A bacterial toxin presents an awkward chemical problem: at the site considered here, greasy side chains are interspersed with acids and bases across helices, strands and loops. An antibody must cover the nonpolar surface without leaving charged or polar groups buried and unpaired.

The toxin's sequence is: MITYSWNKEKNLLLKKTRDISFEKIVMHIESGDLIDIIQHLNDKKYVNQKILIIDVNNYVYTVPCVINNNEWFFKTIMPNRQFIKKYLGDKNETR

The starting antibody Fv is: VH: EVQLVQSGAEVKKPGESLKISCKGSGYTSTSAIMAWVRQMPGKGLEWMGMIILVINIARYSPSFQGQVTISADKSITTAYLQWSSLKASDTAMYYCARKVKRNYQQTIYWGQGTLVTVSS VL: DIVMTQTPLSSPVTLGQPASISCRSSQSLVDMDGISRLSWLQQRPGQPPRLLIYKLSNRASGVPDRFSGSGAGTDFTLKISRVEAEDVGVYYCMQTLQFPRTFGGGTKVEIK

Folding the sequences together gives this model.
């Protein structure tokens, strides 16, 4: 069973500055919107550290995450425009 | 094209162990999640659990927790479903499945199924 | 776990006529974005399942437009506007709101 955790002050800052929260990320993970997990760029220091690729309403967010056993600690939530094309493809439809 | 190829049919006796496989290929994304689905003869579909391939972390439906083991190999291309001690009630078709989102549409790719028969 | 209940168990249909399959969930499937997390699968005889509809009403790639999904809250319907011979099989609803995923019991569509 996966247990999610995060820094409360960071979560409040994300809500205020980016209109997103770790709770919303959990909702999308549980709804099947986790589209990939990749290695953190600095994986020499943190072999347990991954980047979650999350589809939030047809926009891609990256969530750096420390994973120890089944505990997932979310560090932040960042929009990623380059990953939209990689994971969602070219837009062939109008919204 | 994404393909999921499962290991061949198995005929086993109660008490024996078994490990079946699902190998994925043809990815344009590195989808991290593979699910296992059971279908007993003449019955509907049952979602067993999933694995996040790249980190080898499995989650189980409560009715399958402790009954099976879901794992992945180091190459992150193959998921496994494993029993330490088979029962006759494990006789079923087993599918692996992977959700893919592309061009703002989603689909599910399915393996061909592995028939497991457990009889005395 | 969210319990999914399908009716009918079997739906014999004349070719070219419509079919309607019902699915009910034990709790609302509406997510924070206002969209119901309900999918429909088709399993033709001897084949693996196939995704037809996701997020209530979106057709998966390659699915003909004679298939449509609708519903609200806890009550959902799959409609086939004109049944063709290739539509024979078992149809499952599946909730994707929360872990674990759960299926309905299936509805067999057959000709005549």
């Amino acid at each position: 069973m996966i247990t999610y955790s995060w820094n409360k002050e960071k979560n409040l800052l994300l809500k205020k500055t980016r209109d997103i929260s770790f709770e919303k990320i959990v909702m999308h993970i549980e709804s099947g919107d986790l589209i990939d997990i990749i290695q953190h760029l600095n994986d020499k220091k943190y072999v347990n550290q991954k980047i979650l690729i999350i589809d939030v309403n047809n926009y891609v967010y990256t969530v750096p995450c420390v994973i120890n056993n089944n505990e997932w600690f979310f560090k932040t939530i960042m929009p990623n425009r380059q990953f939209i094309k990689k994971y969602l493809g070219d837009k062939n439809e109008t919204r | 094209e994404v393909q999921l190829v499962q290991s061949g049919a198995e005929v086993k006796k109660p008490g024996e162990s078994l490990k079946i496989s699902c190998k994925g290929s043809g990815y344009t994304s590195t989808s991290a999640i593979m699910a296992w689905v059971r279908q007993m003869p003449g019955k509907g579909l049952e979602w067993m659990g999933m694995i996040i391939l790249v980190i080898n972390i499995a989650r189980y439906s409560p009715s399958f927790q402790g009954q099976v083991t879901i794992s992945a190999d180091k190459s992150i291309t193959t998921a496994y479903l494993q029993w330490s001690s088979l029962k006759a009630s494990d006789t079923a078709m087993y599918y692996c499945a992977r959700k893919v989102k592309r061009n703002y549409q989603q689909t599910i790719y399915w393996g061909q199924g592995t028939l497991v028969t457990v009889s005395s | 776990d969210i319990v999914m209940t399908q009716t009918p168990l079997s739906s014999p249909v004349t070719l070219g006529q419509p079919a309607s399959i019902s699915c009910r969930s034990s709790q609302s499937l509406v997510d924070m974005d206002g969209i119901s997390r309900l999918s429909w699968l088709q399993q033709r005889p001897g084949q693996p399942p196939r995704l037809l509809i996701y997020k209530l009403s979106n057709r998966a790639s390659g699915v003909p437009d004679r298939f449509s999904g609708s519903g609200a809250g806890t009550d959902f319907t799959l409609k086939i506007s004109r049944v063709e011979a290739e539509d024979v099989g078992v149809y499952y609803c599946m909730q994707t709101l929360q872990f674990p995923r759960t299926f309905g019991g299936g509805t067999k569509v057959e000709i005549k």

Every structure and binding outcome here comes from prediction, and none has been measured. Numbering runs sequentially along each chain, not by an antibody scheme. Antibody residues are marked heavy or light, and all others belong to the target. Each design is made from, and compared with, the best so far, called the incumbent.

The first design changes heavy Thr30 to Met and heavy Ile55 to Val. The threonine, in CDR-H1, grazes target Ile35, Asp36 and Tyr87, while the isoleucine, in CDR-H2, rests on Trp72. What is the net effect on binding?

A net gain is predicted, and both substitutions are kept. Heavy Met30 brushes Asp36, heavy Val55 settles against Ile37, and heavy Ile57 now covers Trp72. The shorter valine may let the loop fit this hydrophobic patch better, though the methionine could also contribute.

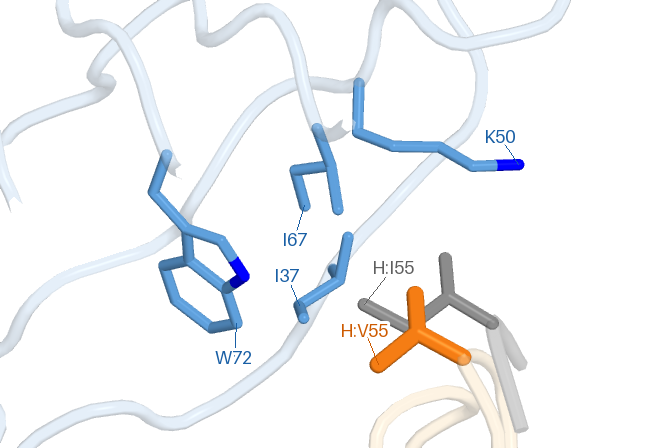
Heavy Ile55 to Val, with the old side chain gray, the new one orange, and target Ile37, Lys50, Ile67 and Trp72 blue. Here and below, any dashes link polar atoms that lie close in one sampled model; the discussion ignores those that don't recur across predictions.

Heavy Tyr104, in CDR-H3, lies against target Asn58 and Leu88 through Lys91, sharing a backbone hydrogen bond with Leu88. Light Met32, in CDR-L1, touches Lys24 and Met27. Where does a design with heavy Tyr104 to Ser and light Met32 to Val land?

Far below the incumbent, by prediction. The valine keeps both partners, while the serine exchanges the ring's contacts for hydrogen bonds to Asn92. Lost packing may matter in this pairing, but neither substitution is isolated.

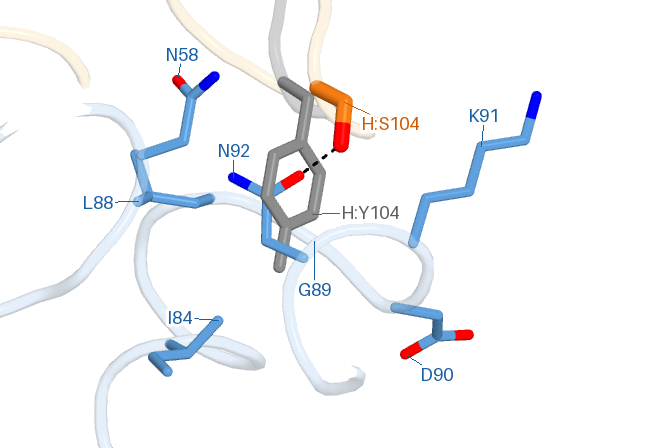
Heavy Tyr104 to Ser, with target Asn58, Ile84 and Leu88 through Asn92.

Heavy Ser31 hydrogen-bonds to the target backbone from Ile35 to Ile37, and light Asp31 leans on Met27. Is binding up, down or flat after heavy Ser31 to Pro and light Asp31 to Glu?

Predicted binding is sharply down. The glutamate keeps Met27 and bonds to His28, but the proline has no lasting contact and light Met32 leaves Met27. Proline, rigid and lacking hydrogen-bond donors, probably suits this strand poorly.

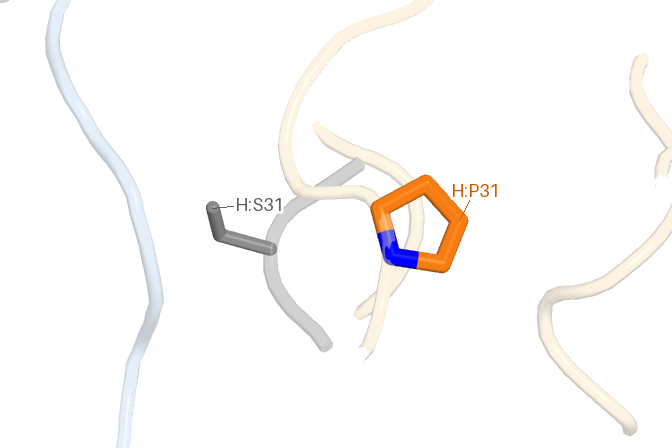
Heavy Ser31 to Pro, with the old binder laid onto the new pose.

Heavy Tyr27, in CDR-H1, has no stable target contact, and heavy Val55 sits on Ile37. How do heavy Tyr27 to Asp and heavy Val55 to Ile look for binding?

Poor: modelled binding deteriorates greatly. The isoleucine returns to Trp72, heavy Ile52 gains Leu34, and light Arg101 bonds to the backbone of target Ser31. These contacts do not explain the loss; perhaps the tyrosine supports its own loop.

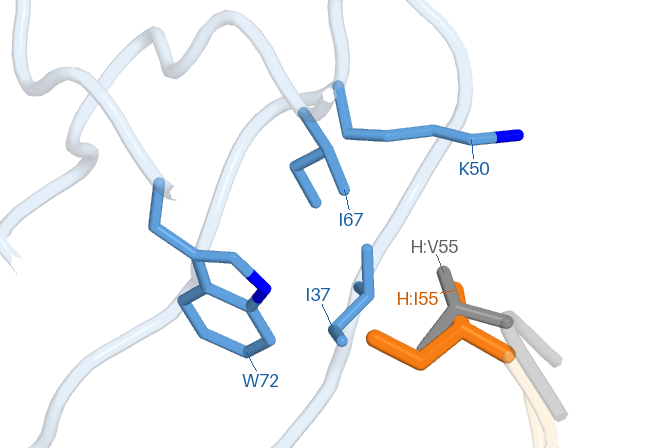
Heavy Val55 to Ile, near target Ile37, Lys50, Ile67 and Trp72.

Light Arg101, in CDR-L3, bonds to the backbone of target Glu30 and touches target Ser31, while heavy Tyr104 covers the Leu88 region. Do heavy Tyr104 to Val and light Arg101 to Asp give better affinity than the incumbent has?

No, predicted affinity is much poorer, and the pose changes. The valine only skims Leu88 and the aspartate finds no steady partner. Placing an acid near Glu30 while shrinking the ring plausibly loosens both chains' hold.

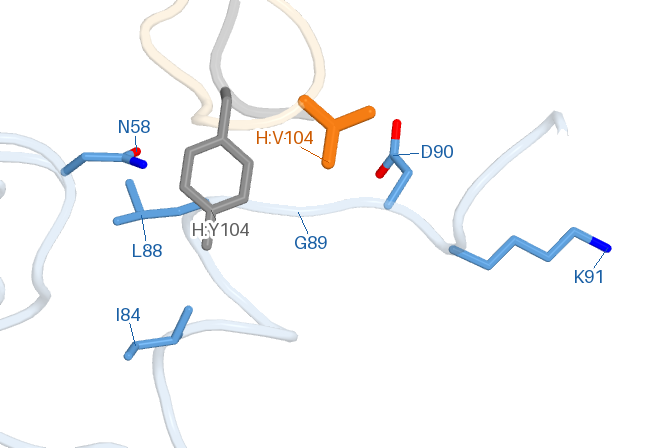
Heavy Tyr104 to Val, with target Asn58, Ile84 and Leu88 through Lys91.

Heavy Lys101 forms a salt bridge with target Asp55, bonds to Asn58 and touches Leu88, the last two shared with heavy Tyr104. What is the net effect of heavy Lys101 to Thr and heavy Tyr104 to Ser?

Essentially none is predicted, so the incumbent stays. The threonine touches Leu88 and the serine bonds to Asn92. The contacts do not explain why so much can be shed, but neither the tyrosine nor the salt bridge appears indispensable.

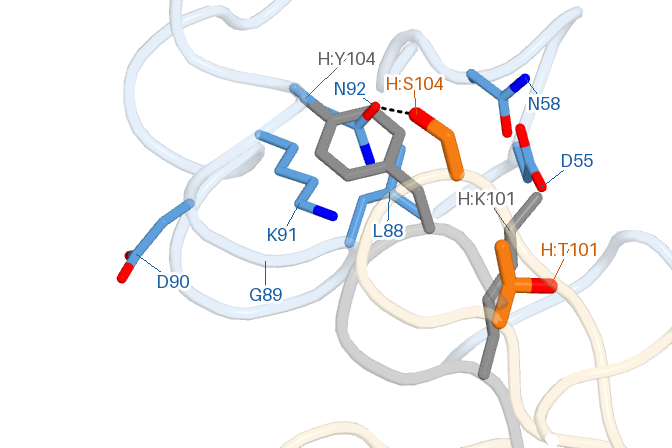
Heavy Lys101 to Thr and Tyr104 to Ser, with target Asp55, Asn58 and Leu88 through Asn92.

Heavy Ser29 bonds to the backbone of target Ile35, and heavy Tyr104 spans Asn58 and Leu88 through Lys91. Where does heavy Ser29 to Asn with heavy Tyr104 to Lys land?

It is computed to fall far below the incumbent. The asparagine merely grazes Tyr87, and the lysine Leu88. Unlike serine at heavy 104, lysine gains no bond to Asn92, so uncompensated losses in both loops may be responsible.

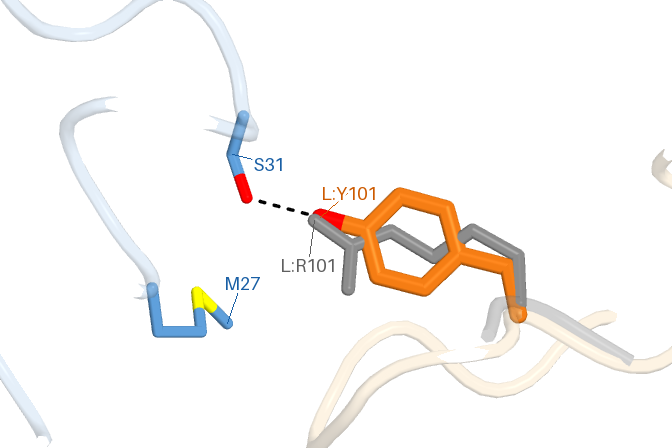
Light Arg101 to Tyr.Just before that lysine design in the series comes another built on the same incumbent, with heavy Ser31 to Phe and light Arg101 to Tyr. The serine bonds to the target backbone at Ile35 through Ile37, and the arginine to that of Glu30. Is binding up, down or flat?

Steeply down, as modelled. The phenylalanine holds no lasting contact and the tyrosine only brushes target Ser31. Bulky rings seem unable to reproduce those hydrogen bonds, though their separate costs are unknown.

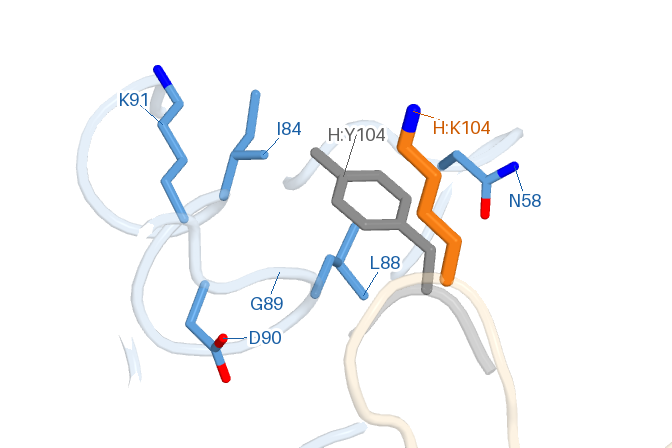
Heavy Tyr104 to Lys, from the lysine design, with target Asn58, Ile84 and Leu88 through Lys91.

Heavy Asn103 shares a backbone hydrogen bond with target Leu88, and light Thr96 skims target Glu30 and Ser31. How do heavy Asn103 to Lys and light Thr96 to His look?

Poor, with a large predicted loss. Both new residues keep the old contacts, but heavy Tyr104 loses its backbone bond to Leu88. A shift in CDR-H3 is possible, although that bond alone hardly explains the drop.

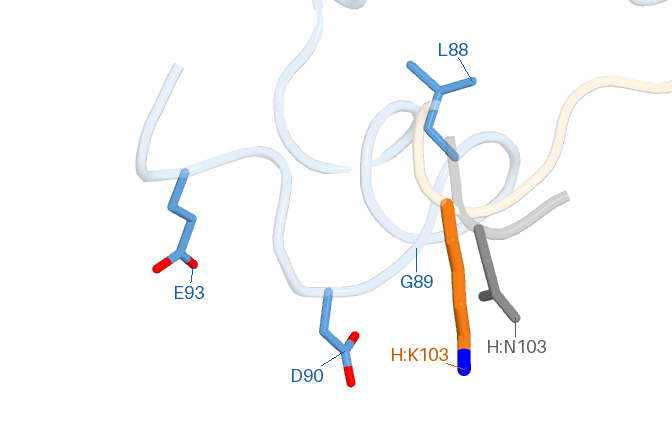
Heavy Asn103 to Lys, near target Leu88, Gly89, Asp90 and Glu93.

Heavy Lys99 bonds to the backbone of target Gly32 and pairs with target Asp33, while heavy Arg102 grazes Leu88. Do heavy Lys99 to Asn and heavy Arg102 to Asp improve affinity?

Yes, predicted affinity is better, and both are carried forward. The asparagine has no stable contact and the aspartate still only grazes Leu88. Elsewhere, light Asp33 gains a salt bridge to Lys24 and a hydrogen bond to Asn57, and the backbone of light Leu97 bonds to target Ser31. Shorter, less positive CDR-H3 side chains may let the light chain seat better.

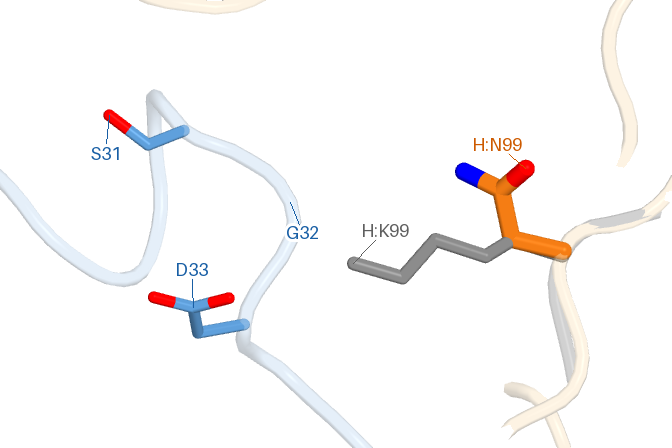
Heavy Lys99 to Asn, beside target Ser31, Gly32 and Asp33.

In this new incumbent, heavy Lys101 pairs with target Asp55 and light Asp31 rests on Met27. What is the net effect of heavy Lys101 to Leu and light Asp31 to Trp?

A large net loss is predicted. No reliable complex emerges, so there are no contacts to interpret. Tryptophan may crowd the target helix, or leucine may suit Asp55 less well than the polar threonine tolerated earlier.

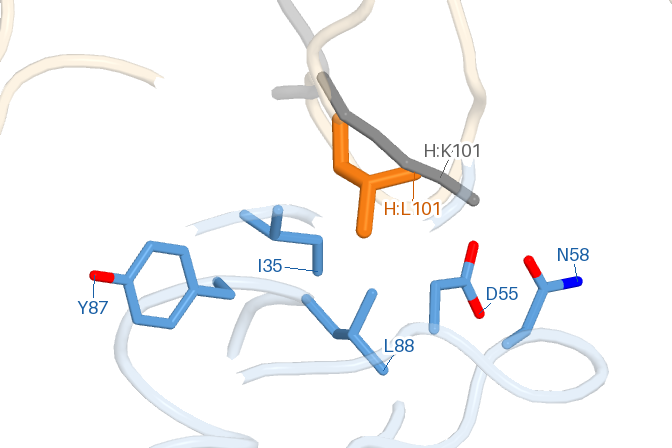
Heavy Lys101 to Leu, with target Ile35, Asp55, Asn58, Tyr87 and Leu88.

Light Asp31 touches target Met27, and light Thr96 lies at the fringe of target Glu30 and Ser31. Where does light Asp31 to Glu with light Thr96 to Lys land?

Below the incumbent, in the prediction. Both positions keep their contacts and light Lys55 pairs with target Asp33, but light Met32 loses Lys24, and light Asp33 loses Lys24 and Asn57. The longer side chains probably unsettle CDR-L1.

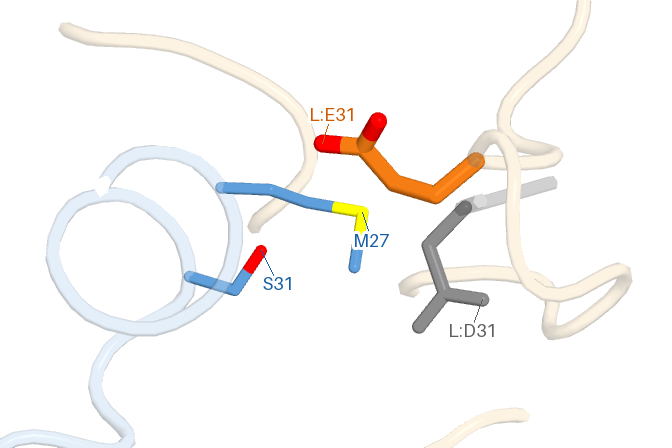
Light Asp31 to Glu, beside target Met27 and Ser31.

Heavy Ser31 now only brushes target Ile35, and heavy Ala32 skims Leu34 through Ile37. Is binding up, down or flat after heavy Ser31 to Gly and heavy Ala32 to Ser?

Computed binding is flat, and neither is kept. The glycine grazes Ile35 and Asp36, the new serine has no steady partner, and heavy Tyr104 loses Gly89. Exchanging small, lightly engaged residues apparently costs little.

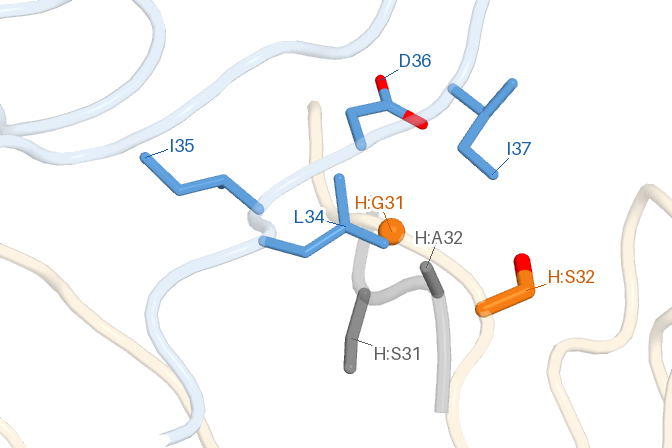
Heavy Ser31 to Gly and Ala32 to Ser, along target Leu34 through Ile37.

Heavy Ile52 sits against target Trp72, and light Phe99 just reaches Glu30. How do heavy Ile52 to Leu and light Phe99 to Tyr look?

Poor: predicted binding deteriorates. The leucine keeps Trp72, the tyrosine presses on Glu30, and contacts form elsewhere, yet heavy Arg59 loses Ile2, heavy Tyr104 loses Gly89, and light Asp33 loses its Lys24 salt bridge. These conservative substitutions may cost more through distant shifts than they gain.

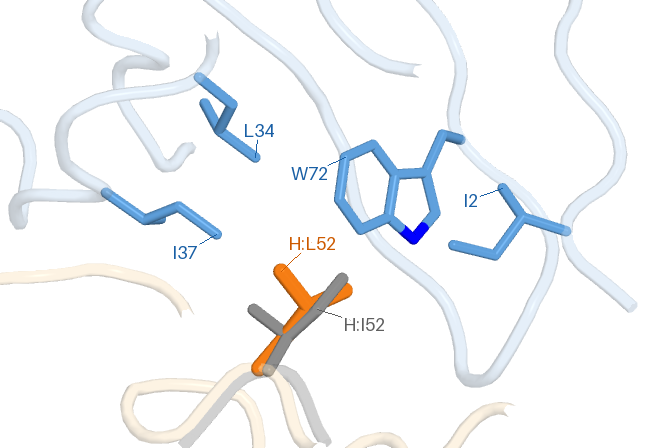
Heavy Ile52 to Leu, among target Ile2, Leu34, Ile37 and Trp72.

Heavy Met30 now lies against target Asp36, while light Phe99 grazes Glu30. Do heavy Met30 to Ser and light Phe99 to Pro give better affinity?

No, expected affinity is about equal, and the incumbent stands. The serine hydrogen-bonds to Asp36 and the proline rests on Glu30. A polar contact can seemingly stand in for the methionine's packing.

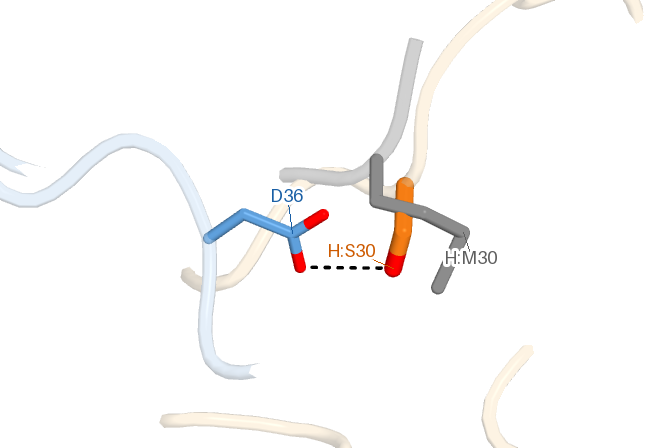
Heavy Met30 to Ser, beside target Asp36.

Heavy Asn103 and heavy Tyr104 both make backbone bonds to target Leu88, and the tyrosine covers Asn58 and Leu88 through Lys91. What is the net effect of heavy Asn103 to Asp and heavy Tyr104 to Phe?

A large predicted loss, with no trustworthy binding pose. A new acid next to heavy Asp102 might be repelled by target Asp90, but this is conjecture, and the missing hydroxyl could also matter.

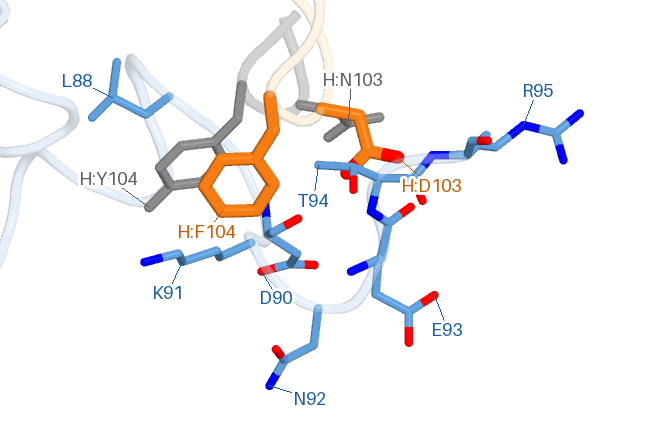
Heavy Asn103 to Asp and Tyr104 to Phe, laid onto the earlier design's pose, with target Leu88 and Asp90 through Arg95.

Heavy Val54 rests on target Ile37, and heavy Asp102 skims Leu88. Where does heavy Val54 to Asn with heavy Asp102 to Lys land?

On par, by prediction, so the incumbent stays. The asparagine bonds to Asp36 and the Ile37 backbone, the lysine brushes Leu88, Glu93 and Thr94, and nearby heavy residues add packing. Unless the effects cancel, heavy 102 need not be acidic.

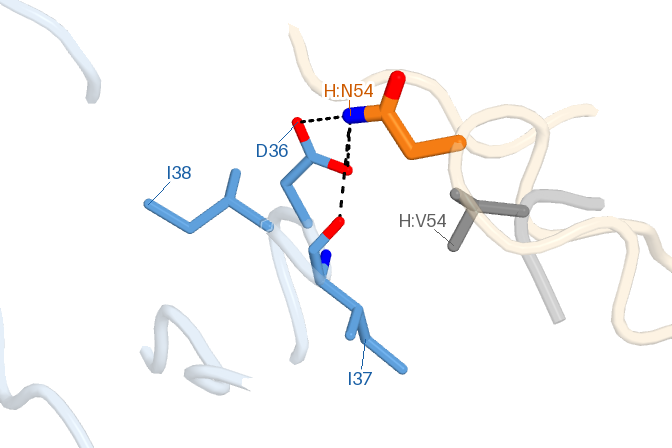
Heavy Val54 to Asn, with target Asp36, Ile37 and Ile38.

The best design overall carries four heavy substitutions, Thr30 to Met, Ile55 to Val, Lys99 to Asn and Arg102 to Asp, and is predicted to bind far better than the start.

Its sequence is: VH: EVQLVQSGAEVKKPGESLKISCKGSGYTSMSAIMAWVRQMPGKGLEWMGMIILVVNIARYSPSFQGQVTISADKSITTAYLQWSSLKASDTAMYYCARNVKDNYQQTIYWGQGTLVTVSS VL: DIVMTQTPLSSPVTLGQPASISCRSSQSLVDMDGISRLSWLQQRPGQPPRLLIYKLSNRASGVPDRFSGSGAGTDFTLKISRVEAEDVGVYYCMQTLQFPRTFGGGTKVEIK

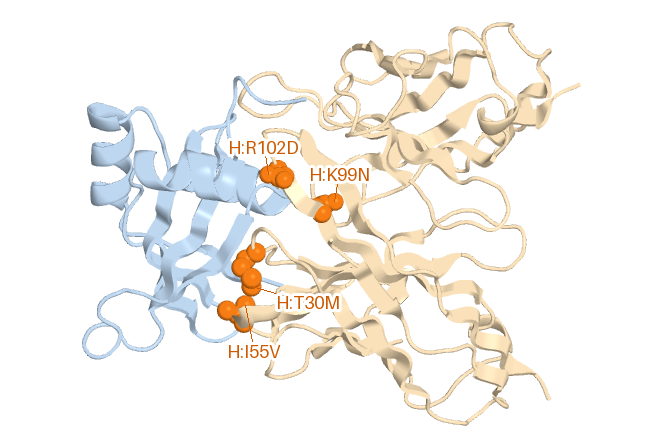
The final complex, with the target pale blue, the binder pale orange and side chains that differ from the start as orange spheres.

The predictions favor aliphatic side chains at heavy 52, 55 and 57 over target Ile2, Ile37 and Trp72, and a small residue at heavy 31. They favor backbone bonds from heavy Asn103 and heavy Tyr104 to Leu88, with heavy Lys101 facing Asp55, although threonine at heavy 101 with serine at heavy 104 does about as well. Polar partners complete the interface: heavy Arg59 and light Arg101 at Glu30, light Arg37 at target Ser31 and Asp33, and light Asp33 at Lys24, beside light Asp31 and light Met32 on Met27. Heavy 30, 54 and 102 appear more permissive.

Because the substitutions come in pairs, the warnings are provisional. The predictions disfavor proline or a bulky ring at heavy 31, a charge at heavy 103, replacement of light Asp31 or light Arg101, and changes that draw CDR-L1 away from target Lys24 and Met27.